Substitutions in a minibinder for a type-4 uracil-DNA glycosylase

The target was a type-4 uracil-DNA glycosylase from Bacteria candidate phyla.

Target sequence: MDISRFDTLKELHEYYSVNNRCKLKKVATQPVYELEPPPSGIVFIGEAPGREEDKQGKPFVGAAGKLLDEMLKEISLTRKDVYVSNVVKYRPPNNREPTEEEKDACRVWLNAELLFINPKVIVTLGSHALDRFVSGAKVSASHGTAFSHPTDIPIFAMYHPAAALYNPELKGTVKKDFVRLKKFIDNGCKLENEEKEETLFDEEKQEVVNDILDL

Starting binder sequence: GARELFRRLARFIHAQYLEARDRINREYEAAGRADEAGYLRALSRLMNEVVRRLLRVKYMYEDSLQ

Computed backbone of the complex, before any changes:
């Protein structure tokens, strides 16, 4: 009876660190995740852990993470205000891009993590994160904009902070996109014309609740 | 398996709803039931939120099955 819920995000992560089938588990030092979700509902999802993240078990603590911290400060946020994670929880060898198989192996873990956190917005950092939520979308065409999603959680597309490290021409664009993110957040994370009509009666709502609890 | 885990998440979400509902009920009683319309609106918003969150569980579970 009491086993029907997680008490903490830590329990969720510990469960999946044992029960996932990602082959990177065999070669990475440890899985990388955050333990404490802040109440803001602002969630950033990157690609995969790098060397420093793998060593420390914490996401975005290397050079790209420091740039993320700088960009957050420009919009009056800090790392304590946001939740940061990745599509893949383990470092690929030599920091190569994750494969489709590796991303698929972490899919249920990412989905469970997001359900526990209950985001107001998911900010994708780079192409792997964007594609996870908006299949086929390109960062170069989509950065600084928001998408609807079947979960009713908006997806805000951004370049990965590392892109500004390798291509200085993008630095101004990344800063501008963070300003756009701030405006989107301040407007309540709402997409245009987001008024929704109530379509269920109270009895139907309770049936939905009961059906999902019996999954 | 994945099904059991999504059941646990659904029950976590439902427990949060029950706790919030009980708090709303206690606050209404403590105020002497002075604002029934506000109370009913608070309960309605809470029910709408839990339904939305549970539908997300269903979506994410089905997405995990491919």
């Amino acid at each position: 009876m009491d086993i029907s819920r997680f008490d903490t995000l830590k329990e969720l992560h510990e469960y999946y660190s044992v029960n996932n089938r990602c082959k990177l588990k065999k070669v990475a030092t440890q899985p990388v995740y955050e333990l404490e979700p802040p109440p803001s509902g602002i969630v950033f999802i990157g690609e995969a852990p790098g060397r420093e993240e793998d060593k420390q078990g914490k996401p975005f603590v290397g050079a790209a993470g420091k740039l993320l911290d700088e960009m957050l400060k420009e919009i009056s946020l800090t790392r304590k205000d946001v939740y940061v994670s990745n599509v893949v929880k383990y470092r690929p060898p030599n920091n190569r891009e994750p494969t489709e198989e590796e991303k698929d192996a972490c899919r249920v873990w990412l989905n469970a993590e997001l359900l526990f956190i209950n985001p107001k917005v998911i900010v994708t950092l780079g192409s792997h994160a964007l594609d996870r939520f908006v299949s086929g979308a390109k960062v170069s065409a989509s950065h600084g904009t928001a998408f609807s999603h079947p979960t009713d959680i908006p997806i805000f597309a951004m370049y990965h902070p590392a892109a500004a490290l390798y291509n200085p021409e993008l630095k101004g664009t990344v800063k501008k996109d963070f300003v756009r993110l701030k405006k989107f957040i301040d407007n309540g994370c709402k997409l245009e014309n987001e008024e929704k009509e109530e379509t269920l009666f109270d009895e139907e709502k309770q049936e939905v609740v009961n059906d999902i609890l019996d999954l | 398996g994945a099904r059991e885990l999504f059941r646990r998440l659904a029950r976590f979400i439902h427990a949060q709803y029950l706790e919030a509902r009980d708090r709303i009920n206690r606050e209404y009683e403590a105020a002497g039931r002075a604002d029934e319309a506000g109370y009913l609106r608070a309960l309605s918003r809470l029910m709408n939120e839990v339904v939305r969150r549970l539908l997300r569980v269903k979506y994410m579970y089905e997405d995990s099955l491919q």

All structures and binding changes here were predicted by a computational model, not measured.

Design 1. What the R53Q substitution did to predicted binding, relative to the starting design, was reduce it. Arg53, on the binder's second helix, had rested against the target's Asn118, whereas the glutamine could not be placed with confidence. Arginine's longer reach may have mattered, though that uncertainty left the cause open. The starting design was kept.

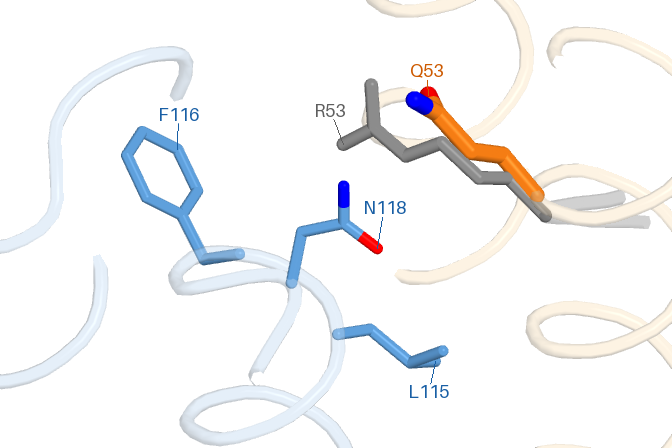
R53Q near target Leu115, Phe116 and Asn118, with the old side chain in gray, the new one in orange and target residues in blue. Each close-up shows one of several predicted models, with close polar atoms joined by dashes; the description keeps to bonds found in a majority of the models.

Design 2. Bearing the R56A substitution, the binder was predicted to bind more strongly. On the second helix, Arg56 had hydrogen-bonded to the target's Asn118 and Thr151 backbone and lain against Thr151 and Ile153. Alanine only touched Thr151, but its neighbors took over: binder Glu49 and Arg52 bonded to Asn118, and Arg52 also to the Thr151 backbone. A small residue probably gave them room. This became the best design so far.

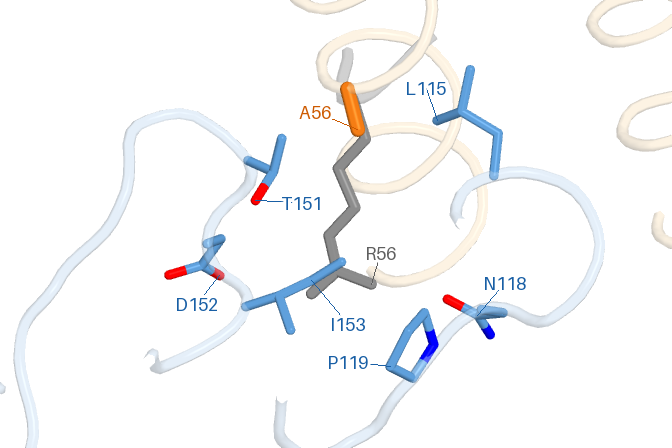
R56A with target Asn118, Thr151, Asp152 and Ile153.

Design 3. Introducing Y59W left the binder's predicted affinity about the same. Tryptophan at this second-helix position lay against the target's His149, Pro150 and Thr151, just as tyrosine had. The larger ring found no new partner, and Tyr59 stayed.

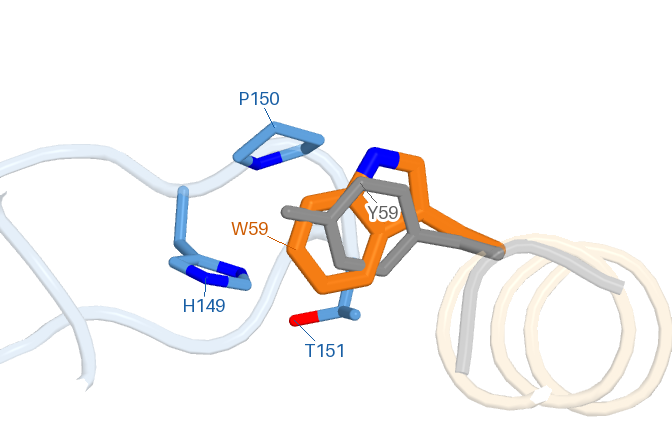
Y59W beside target His149, Pro150 and Thr151.

Design 4. With A15S made in the binder, computed binding essentially stayed put. Neither alanine nor serine at this first-helix position kept up a contact with the target, so the added hydroxyl apparently had little to offer. It was not carried forward.

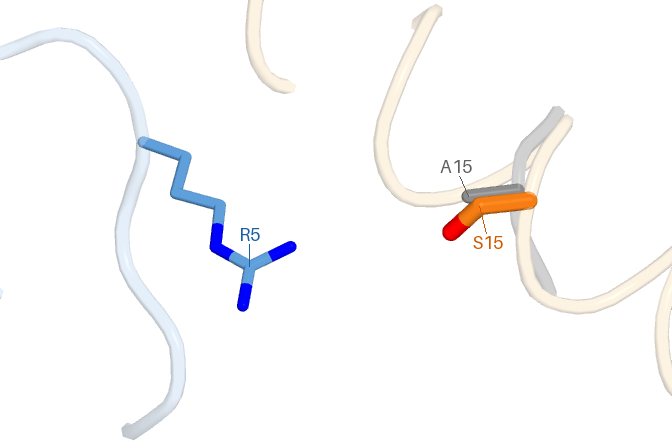
A15S with target Arg5.

Design 5. A first-helix substitution, F12R, strengthened predicted binding. Phe12 had sat against the target's Asp7 and Phe116. Arginine kept the Phe116 contact and hydrogen-bonded to the backbone of target Phe6, although binder Arg53 lost a bond to the backbone of target Leu115. A side chain with a hydrocarbon stem and a polar tip may have suited this mixed surface. F12R joined R56A in the best design so far.

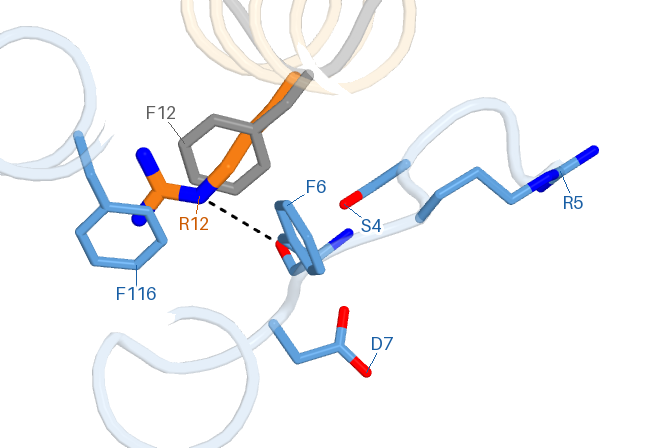
F12R among target Phe6, Asp7 and Phe116.

Design 6. When R7K was introduced into the best design so far, modelled binding held steady. On the first helix, lysine still touched the target's Leu215 but lacked arginine's hydrogen bond to that residue's backbone. Binder Tyr61 also lost touch with Leu215. These contacts seemed to matter little, and Arg7 was retained.

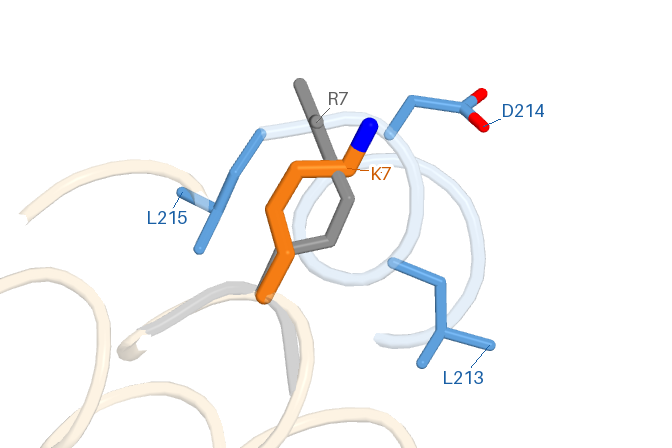
R7K near target Leu213, Asp214 and Leu215.

Design 7. What Y59F did to predicted binding was essentially nothing. Phenylalanine covered the same target loop residues as tyrosine: His149, Pro150 and Thr151. Together with the tryptophan result, this suggested that the ring did the packing and the hydroxyl was dispensable. Tyr59 again stayed.

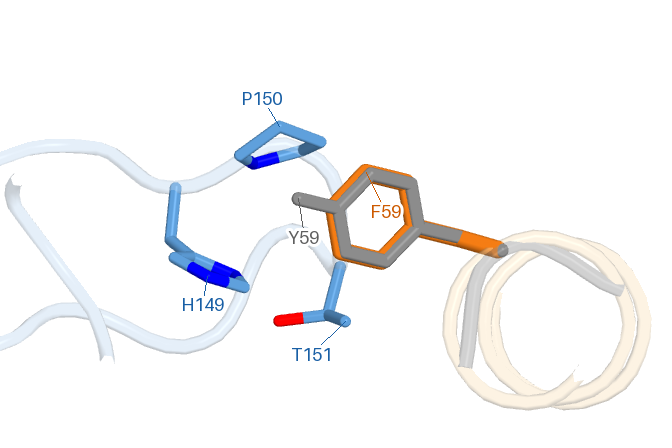
Y59F beside target His149, Pro150 and Thr151.

Design 8. Carrying A2E, the binder bound more strongly in the model. Ala2, at the start of the first helix, had only grazed the target's Val108. Glutamate settled against that valine and hydrogen-bonded to target Tyr16, while binder Phe6 lost contact with target Asn111. The extra length and a carboxylate able to accept a hydrogen bond plausibly explained the gain. A2E was carried forward.

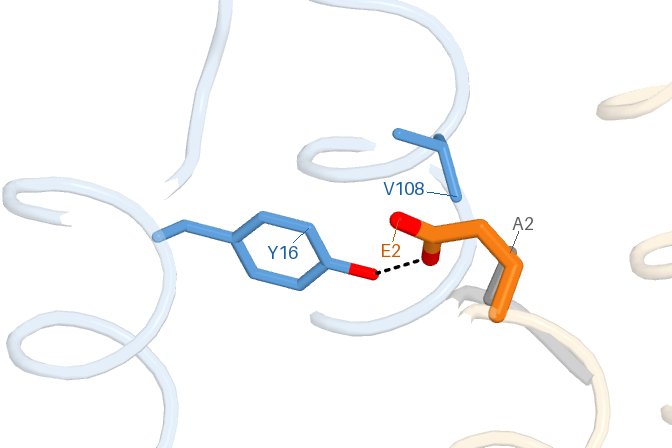
A2E with target Tyr16 and Val108.

Design 9. Introducing E2R and E4D together greatly decreased predicted affinity. Arg2 still met the target's Val108 but lost the bond to Tyr16, consistent with arginine being a hydrogen-bond donor rather than an acceptor. Nearby on the first helix, the shorter Asp4 gave up Glu4's faint contact with target Ile3. Binder Ser64 also lost its hydrogen bond to target Asn111. Neither substitution could be blamed alone, and both were dropped.

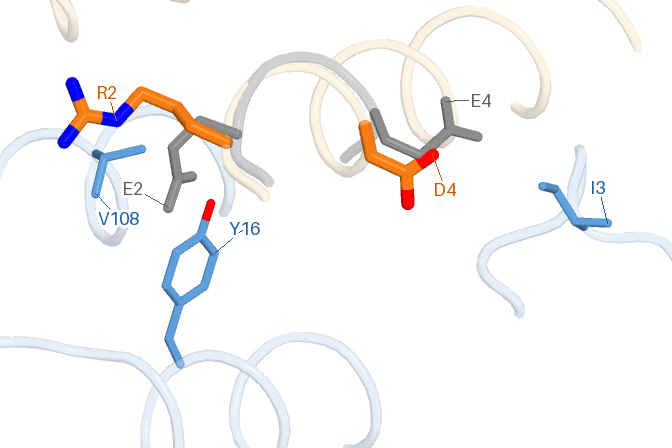
E2R and E4D with target Ile3, Tyr16 and Val108.

Design 10. With R53M and M60F made in the second helix, predicted binding went down sharply. The local contacts did not explain it. Met53 still touched the target's Asn118, and Phe60 kept methionine's backbone hydrogen bond to Asn111 and its packing with Asn111, Leu114, Leu115 and Thr151. The losses fell on the first helix, where Glu2, Leu5 and Leu9 parted from target Tyr16, Tyr15 and Phe116, respectively. A rigid ring may have nudged the binder, or the lost charge may have mattered. Neither substitution was kept.

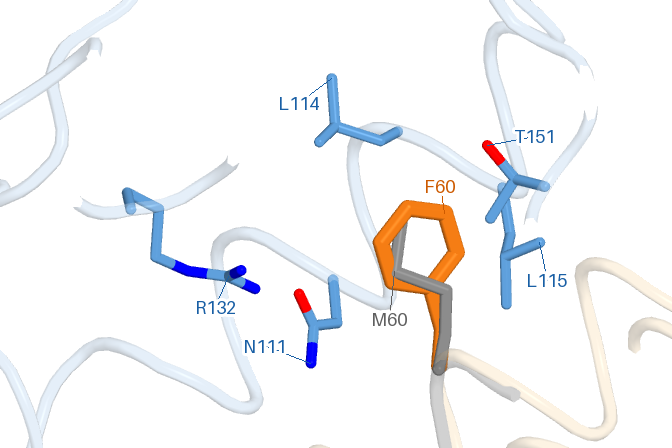
M60F among target Asn111, Leu114, Leu115, Arg132 and Thr151.

Design 11. A pair of first-helix substitutions, R11L and R12V, weakened computed binding. Position 11 only brushed the target's Leu213 before and after. Val12 lost arginine's contact with target Phe116 and just skimmed Phe6 and Asp7, perhaps because it was too short. Binder Arg8 gained a salt bridge to target Asp7, while binder Phe6 lost target Ala112. The substitutions' effects could not be separated, and both were set aside.

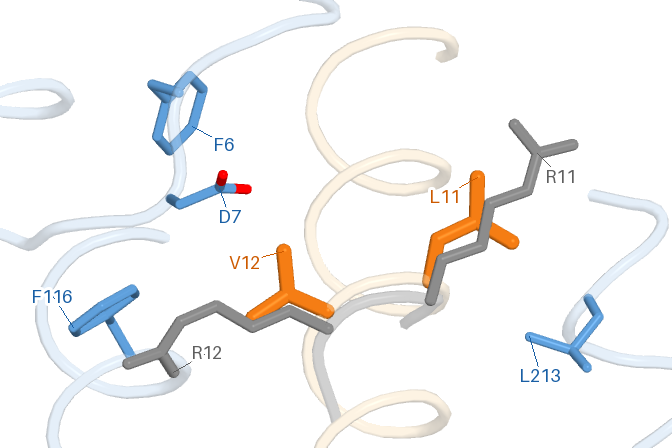
R11L and R12V with target Phe6, Asp7, Phe116 and Leu213.

Design 12. When F6I and L55M were introduced into the best design so far, predicted binding declined steeply. The binder's Phe6 had nestled against target Val108, Ala112 and Leu115, whereas isoleucine merely grazed Ile212. On the second helix, Met55 kept leucine's contact with target Val208 but traded Ile212 for Lys205. The binder shifted, picking up the target's Met1 and Asp2, while binder Glu2 lost its partners and Arg3 its bond to the target's Leu215 backbone. Losing an aromatic anchor was a plausible cause, but F6I was never tried alone. Both were discarded.

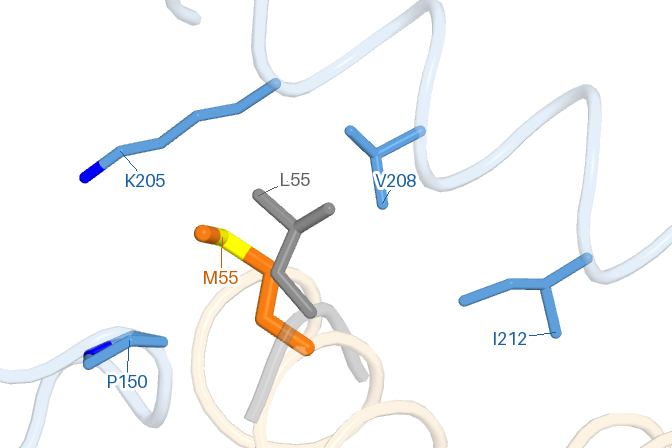
L55M with target Pro150, Lys205, Val208 and Ile212.

Design 13. What A56L did to modelled binding was reduce it greatly. Leucine kept alanine's contact with the target's Thr151 and added Leu115. On the first helix, however, Leu5 lost target Tyr16, and Phe6 and Leu9 both lost target Ala112. Since alanine also outranked arginine here, bulk at position 56 probably hindered the fit of other residues. Ala56 stayed.

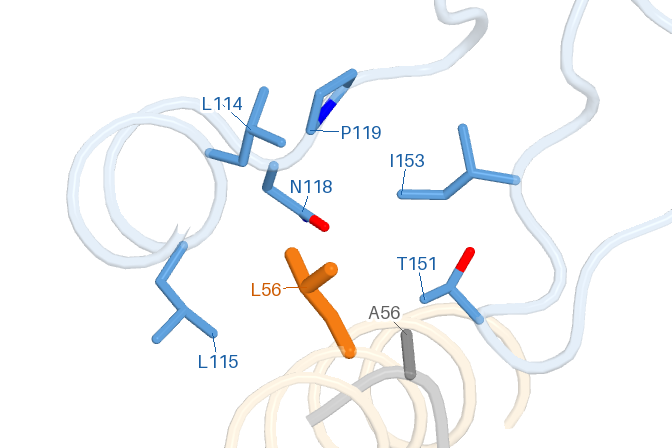
A56L among target Leu115, Asn118, Thr151 and Ile153.

Design 14. Bearing R52N, the binder was expected to bind less strongly. From the second helix, Arg52 had hydrogen-bonded to the target's Asn118 and Thr151 backbone while leaning on Asp152. Asparagine bonded only to Asp152 and was probably too short to bridge the same gap. Arg52 was retained.

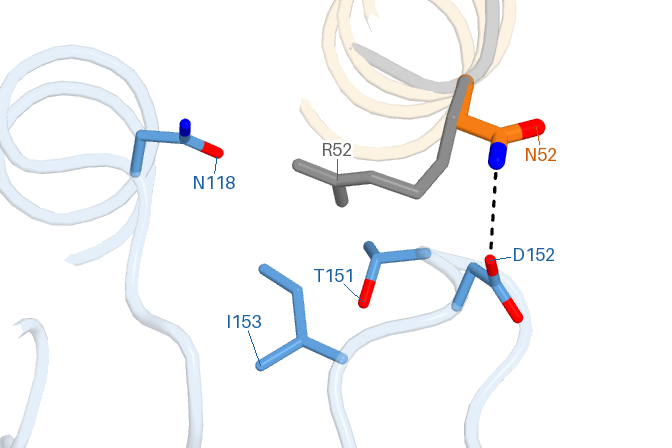
R52N with target Asn118, Thr151 and Asp152.

Design 15. Introducing R8A and M47A increased predicted affinity. On the first helix, Ala8 gave up arginine's hydrogen bond to the backbone of target Ser4, but still touched that residue and added target Phe6. On the second, Ala47 kept target Lys205 and added Phe201. Binder His14, Tyr17 and Ser44 gained contacts with target Val209, Phe201 and Glu198, respectively, although binder Asn48 lost its bond to Lys205. Smaller side chains may have let the surfaces draw closer, but each substitution's share was unknown. Both were kept.

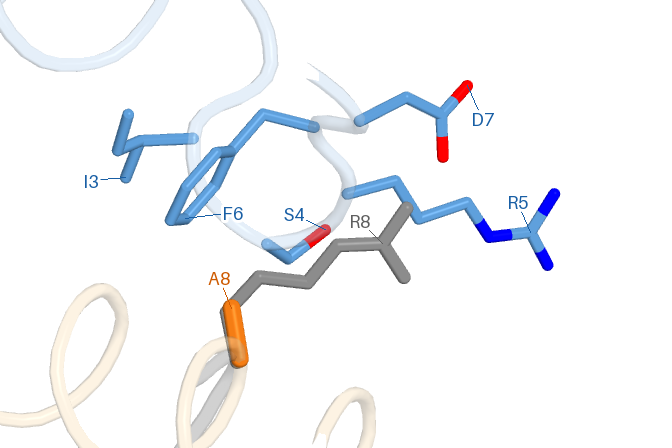
R8A near target Ser4, Arg5, Phe6 and Asp7.

Design 15 was the best overall. It combined A2E, R8A, F12R, M47A and R56A, ranked far above the start in predicted binding, and had a confidently modelled interface.

Final binder sequence: GERELFRALARRIHAQYLEARDRINREYEAAGRADEAGYLRALSRLANEVVRRLLAVKYMYEDSLQ

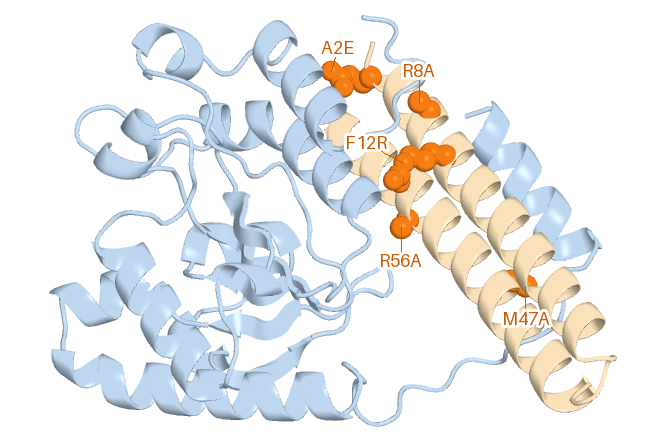
The whole final complex, with the target in pale blue, the binder in pale orange and side chains that differ from the start as orange spheres.

Against this target, the predictions favor a hydrophobic core with polar contacts around it. On the binder's first helix, Leu5 met target Tyr15 and Tyr16, while Phe6 and Leu9 covered the patch formed by Val108, Ala112, Leu115 and Phe116. On the second, Val57 and Met60 also met Leu115, and Leu54 and Leu55 lay along the target helix bearing Ile212. Binder Asp63 formed salt bridges with target Arg107 and Arg132, though it was never varied.

Around that core, the predictions favor a hydrogen-bond acceptor at binder position 2 for target Tyr16, arginine at 12 beside Phe116, and arginines at 52 and 53 near Asn118. They favor alanine at 56 and, as a pair, at 8 and 47. Position 59 accepted each aromatic ring tried, while 7 and 15 tolerated conservative changes.

They argue against bulk at 56 and shorter polar residues at 52 or 53. Replacing the binder's Glu2, Phe6, Arg12 or Met60 also looked risky, although each was replaced only alongside another substitution. Above all, they favor side chains that let the whole interface fit, even when a larger one would touch more of the target itself.